User: The target is the energy transducer TonB from Cytophagales: MHVEVMPEFAGGINALRQYMQRNLRYPKQALTNAVSGKVFVSFTVQADGSISDVQVMKGLGYGTDEEATRVVSSMPAWTPGRQNSRPVAVRYTLPITFQYQ

The starting minibinder, 79 residues long, is: SFLEEAKKRFEYYIEMAKEMEDYDDVKLLKYRFQEFANEFFEQLAKLDDDEDEELEDEIFEMYFEFHEIADEKKKRLKQ

Co-folded model of the target and the binder:
């Protein structure tokens, strides 16, 4: 089955960046241990735009895996993917960046 | 290498996003890019050794750059 339109965060990539800036918390354990990098999260954007089945594919530990899961699970509804003009569930993968600078 | 080959593909998509002037073509480009990006991120997550963290960071910035360009182009071309 071919998806013709991928799901999008409502408002596009700039809105997604703003959501992350407002909502991502740097875990205290990660700060204390100077842990930084990317947590790779996959999830399903359902046909109604809701987020489900959030999985950390590769994490950093120190609370970052849990925080990445939280922010993705808390996202507002996405614009769903489409096939033949019908909304369909689509799997999406998003790296979540934790920068300690 | 895997990361260098991926970077070339990200560069290709960015150049196409800059050059496209048809709304439906931009929509298709966004679909194909995200399909590629999903696969790339999944493969990257499975690698045991992240030897070139700086190149990974560069590619991740190119991911956002593509979407910024494509989103703006789509908005401009919307009927």

Where does it sit?

Reply: Its second helix lies along the target's N-terminal loop and the strands carrying Phe40 and Tyr92. Its third reaches target Lys38, Ile13 and Arg17. All structures and outcomes here are computed predictions, not measurements.

User: Binder Lys27 has no steady contact, and Leu44 rests on target Phe40. How would Lys27Leu with Leu44Val change predicted engagement?

Reply: It strengthens, making this mutant the running best. Leu27 grazes target Glu4, and Val44 still meets Phe40. These contacts hardly explain the gain.

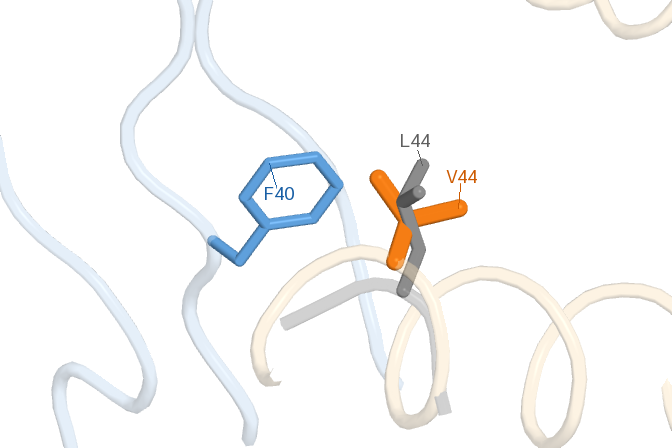
Leu44Val beside target Phe40, with the old side chain gray, the new orange and target residues blue. Only one of the repeated predictions is pictured each time, with dashes for its possible hydrogen bonds; a bond that most other predictions lack is treated as absent in the text.

User: Binder Tyr31 and Glu35 touch target Met6, while Ala45 touches Phe40 and Met57. With Tyr31Arg, Glu35Gln and Ala45Val, is binding predicted to drop?

Reply: Yes, sharply. Arg31 lies against target Glu4 and Met6, Gln35 loses contact, and Val45 adds target Lys58. Losing the aromatic ring may hurt, but no replacement is isolated.

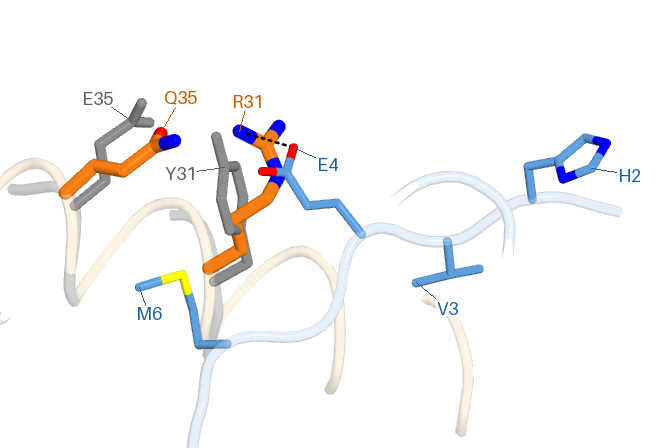
Tyr31Arg and Glu35Gln with target His2, Val3, Glu4 and Met6.

User: Binder Gln43 has no steady partner, Val44 meets target Phe40, and His67 meets Ile13. Is a mutant with Gln43Glu, Val44Leu and His67Gln predicted to outperform the running best?

Reply: No, it is on par. Contacts stay alike, suggesting that either aliphatic side chain suits position 44.

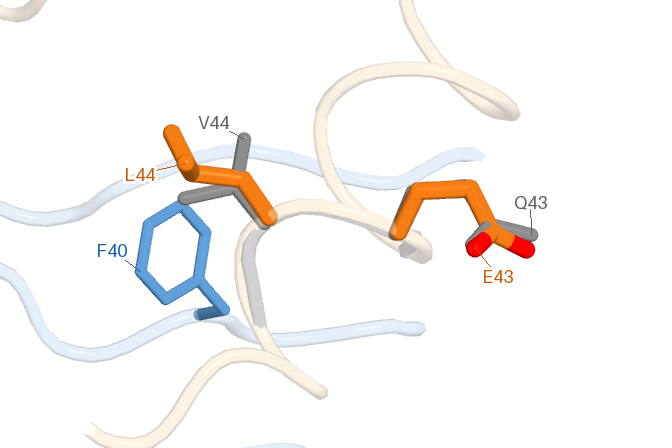
Val44Leu and Gln43Glu near target Phe40.

User: Binder Gln34 hydrogen-bonds to target Tyr92, Asn38 to the backbone of Arg91 and Thr93, and Glu68 pairs with Arg17. Do Gln34Met, Asn38Tyr and Glu68Asp leave less predicted affinity?

Reply: Yes, far less. Asp68 keeps the salt bridge, but Met34 and Tyr38 only pack. The lost hydrogen bonds probably matter, since a small amide can satisfy exposed strand backbone.

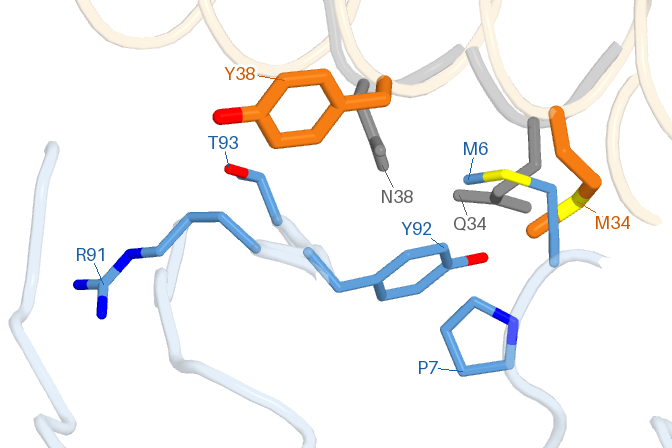
Asn38Tyr and Gln34Met with target Met6, Arg91, Tyr92 and Thr93.

User: Binder Leu28 has no steady contact, Tyr31 touches target Met6, and Tyr63 hydrogen-bonds to Tyr92 and touches Leu94. Is predicted binding worse after Leu28Asn, Tyr31Trp and Tyr63Trp?

Reply: No, it is better, and this becomes the running best. Asn28 hydrogen-bonds to the backbone of target His2 and Glu4. Trp31 spreads across target Glu4, Val5, Met6, Gln83 and Val90, and Trp63 covers Ile13, Tyr92 and Leu94. The larger rings plausibly bury more surface, though the credit is shared.

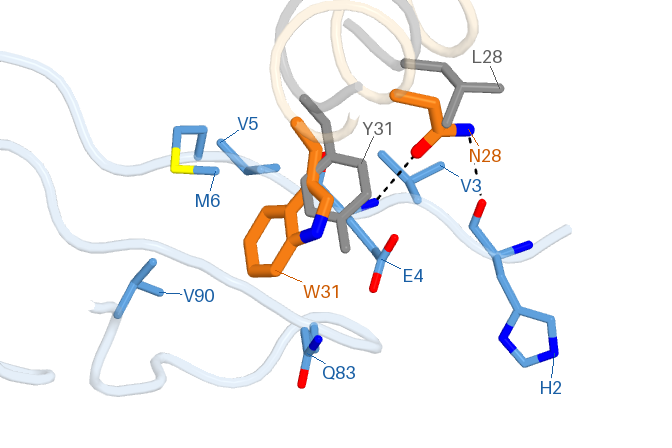
Tyr31Trp and Leu28Asn with target His2 through Met6, Gln83 and Val90.

User: Binder Asp49 pairs with target Lys58, and Glu68 with Arg17. Judge Asp49Glu with Glu68Leu: does predicted binding drop?

Reply: No, it holds steady. Both salt bridges vanish while Leu68 keeps touching target Ile13, so neither bridge seems essential.

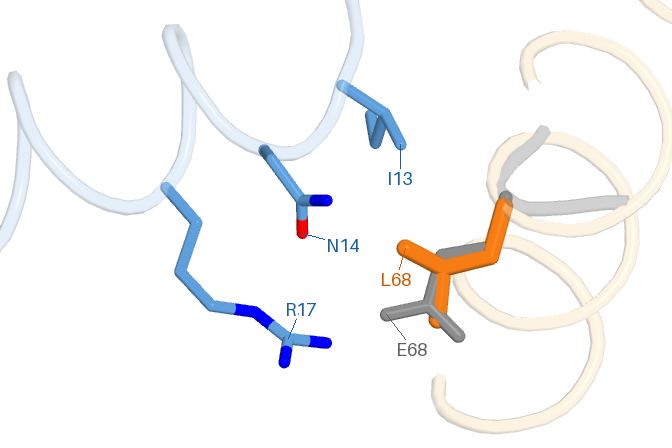
Glu68Leu with target Ile13, Asn14 and Arg17.

User: Binder Leu27 touches target Val3, Asn28 bonds to that loop's backbone, and Asp49 pairs with Lys58. How would Leu27Pro, Asn28Gly and Asp49Asn change predicted engagement?

Reply: It weakens. Pro27 and Gly28 only brush the target's loop, and Asn49 loses its partner. Proline and glycine may also destabilize the binder's helix.

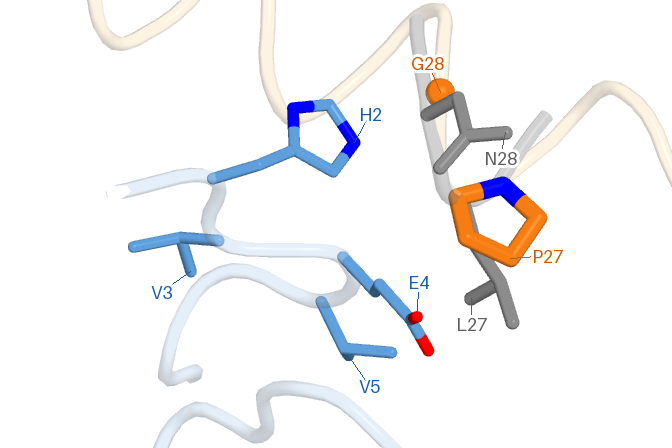
Asn28Gly and Leu27Pro with target His2, Val3, Glu4 and Val5.

User: Binder Phe41 covers target Phe40, Thr93 and Pro95, His67 touches Ile13, and Lys74 pairs with Glu8. Assume Phe41Met, His67Phe and Lys74Ser: is binding predicted to drop?

Reply: No, it stays level. Met41 and Phe67 keep the same partners, while Ser74 loses the salt bridge. Methionine apparently supplies enough hydrophobic bulk.

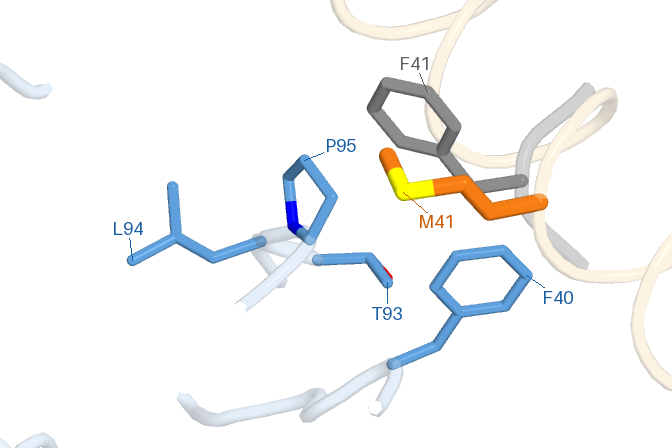
Phe41Met with target Phe40, Thr93, Leu94 and Pro95.

User: Binder Trp31 spans the target's N-terminal loop, Asn38 bonds to its strand, and Asp71 to the backbone of Ile13. Are Trp31Arg, Asn38Glu and Asp71Ile predicted to beat the running best?

Reply: No, this mutant falls far short. Arg31 keeps only target Glu4, Glu38 bonds to Thr93 but no longer Arg91, and Ile71 just grazes Ile13. Any of these losses could contribute.

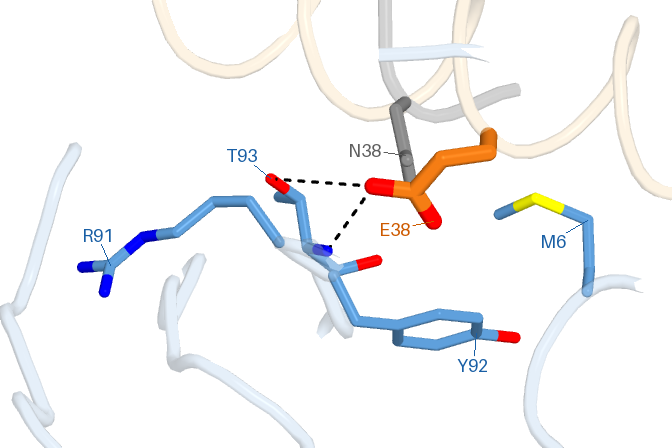
Asn38Glu with target Met6, Arg91, Tyr92 and Thr93.

User: Besides Trp31 on that loop, binder Glu42 touches target Met57, and Phe60 touches Lys38 and Pro95. Do Trp31Tyr, Glu42Pro and Phe60Ile leave less predicted affinity?

Reply: No, about the same. Tyr31 retains only target Glu4 and Met6, Pro42 adds Thr93, and Ile60 adds Phe40. Either tyrosine suffices at 31 or the other replacements compensate.

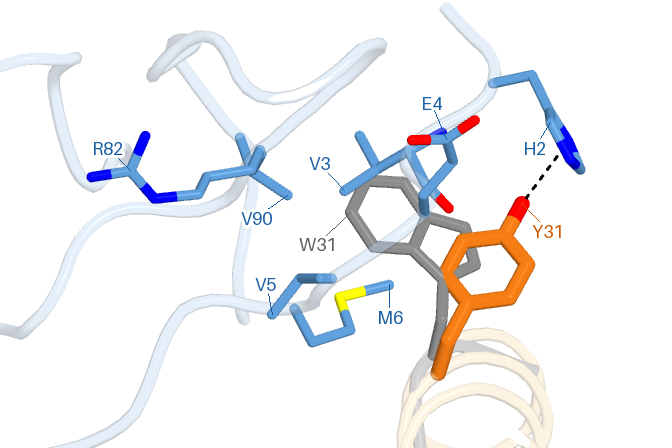
Trp31Tyr with target His2 through Met6, Arg82 and Val90.

User: Binder Phe41 sits on target Phe40, Thr93 and Pro95, and His67 on Ile13. Is predicted binding worse after Phe41Gln and His67Met?

Reply: Yes, much worse. Gln41 loses target Pro95, while Met67 still touches Ile13. Since position 67 tolerated glutamine and phenylalanine, the likelier cause is a polar amide at 41 facing a hydrophobic patch.

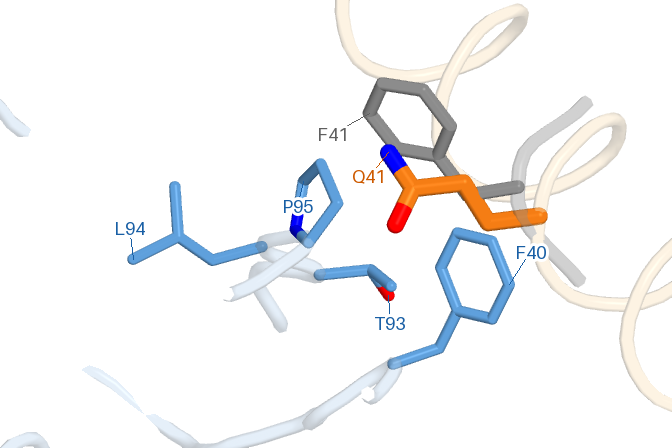
Phe41Gln with target Phe40, Thr93, Leu94 and Pro95.

User: Binder Glu61 grazes target Arg17, and Phe64 lies on Ile13 and Arg17. Judge Glu61Ser with Phe64Trp: does predicted binding drop?

Reply: No, it holds. Ser61 loses contact and Trp64 adds target Leu16, so a larger ring seems to fit without clear benefit.

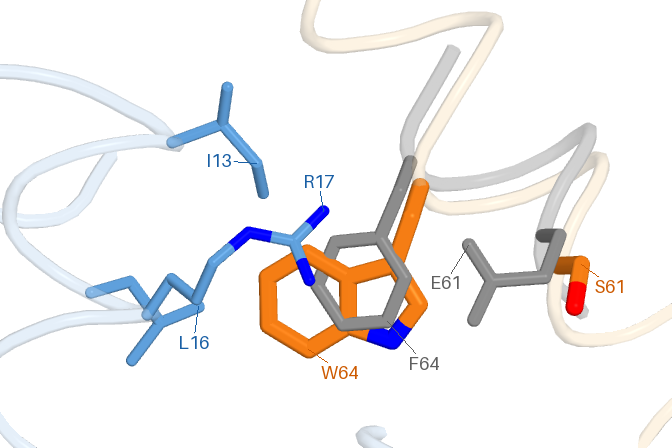
Phe64Trp and Glu61Ser with target Ile13, Leu16 and Arg17.

User: Binder Gln34 hydrogen-bonds to target Tyr92, Glu42 touches Met57, and Asp57 pairs with Lys38. How would Gln34Phe, Glu42Tyr and Asp57Trp change predicted engagement?

Reply: It weakens. Phe34 packs against target Met6, Pro7, Val90 and Tyr92, Tyr42 stays on Met57, and Trp57 reaches Lys38, Thr97 and Gln99. The extra packing may not repay the lost hydrogen bond and salt bridge.

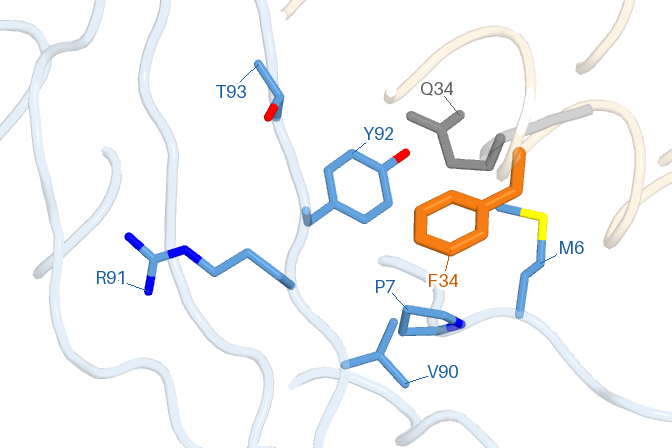
Gln34Phe with target Met6, Pro7 and Val90 through Thr93.

User: Binder Met20 and Glu56 have no steady contacts, and Phe60 touches target Lys38 and Pro95. With Met20Lys, Glu56Leu and Phe60Val, is binding predicted to drop?

Reply: No, it rises, giving a new running best. Lys20 stays clear of the target, Val60 keeps the same partners, and Leu56 meets target Lys38, perhaps along its hydrocarbon stem. Binder Asn28 loses its hydrogen bonds, which suggests they are dispensable.

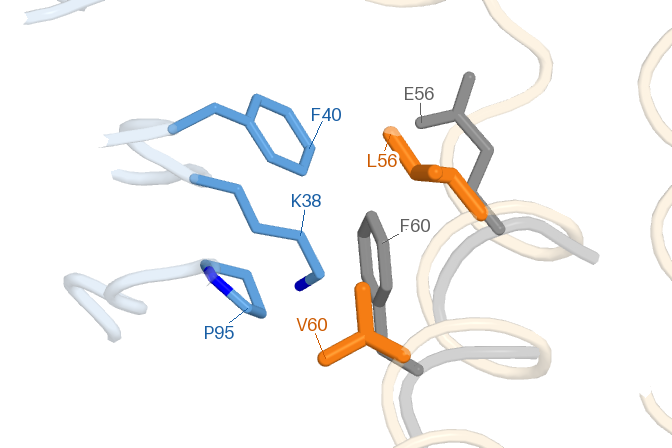
Phe60Val and Glu56Leu with target Lys38, Phe40 and Pro95.

User: Binder Asn38 bonds to the backbone of target Arg91 and Thr93, His67 touches Ile13, and Lys74 pairs with Glu8. Are Asn38Tyr, His67Ile and Lys74Phe predicted to outperform the running best?

Reply: No, they underperform. The binder shifts, leaving Tyr38 barely reaching target Met1, Ile67 still on Ile13 and Phe74 without a partner. Losing the anchor at 38 is again a plausible cause.

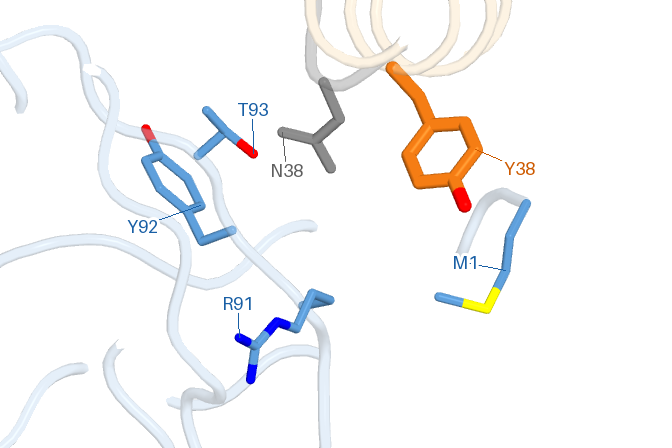
Asn38Tyr with target Met1, Arg91, Tyr92 and Thr93.

User: Binder Glu39, Asp48 and Glu51 have no steady contacts. Do Glu39Asp, Asp48Gly and Glu51Val leave less predicted affinity?

Reply: No, about the same. Only Gly48 brushes the target, at Lys58, so these positions appear peripheral.

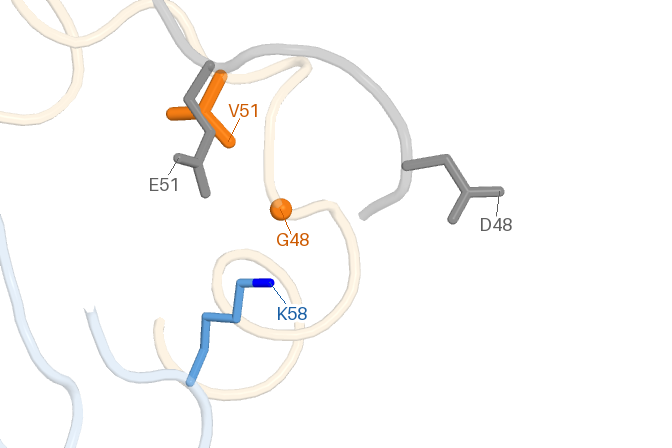
Asp48Gly and Glu51Val near target Lys58, with the old binder laid onto the new pose.

User: Which design is best overall?

Reply: The one carrying Met20Lys, Lys27Leu, Leu28Asn, Tyr31Trp, Leu44Val, Glu56Leu, Phe60Val and Tyr63Trp, predicted to bind far better than the start: SFLEEAKKRFEYYIEMAKEKEDYDDVLNLKWRFQEFANEFFEQVAKLDDDEDEELLDEIVEMWFEFHEIADEKKKRLKQ

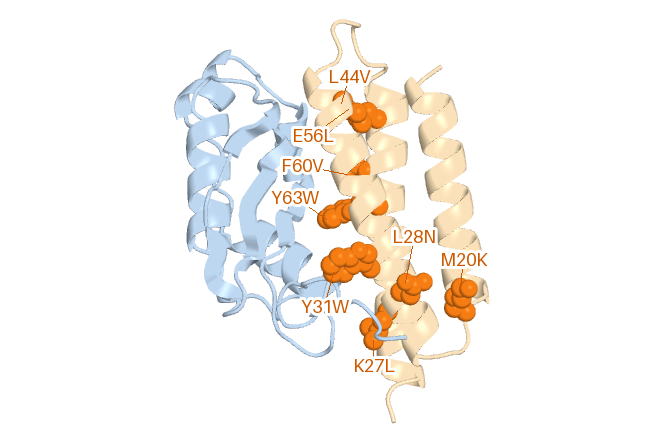
The final complex, with target pale blue, binder pale orange and changed side chains as orange spheres.

User: What does this target want from a binder?

Reply: The predictions favor a polar center surrounded by hydrophobic packing. Binder Gln34 and Asn38 supply amides that hydrogen-bond to the target's Arg91 to Thr93 strand. Around them, they favor an aromatic at 31 against target Met6, phenylalanine or methionine at 41 over Phe40 and Pro95, aromatics at 63 and 64 near Ile13, and aliphatic side chains at 56 and 60 beside Lys38. The salt bridges from binder positions 49, 68 and 74 look optional.

They disfavor replacing either central amide, arginine at 31, glutamine at 41, and proline at 27 with glycine at 28. Each came with other replacements, so individual blame remains an inference.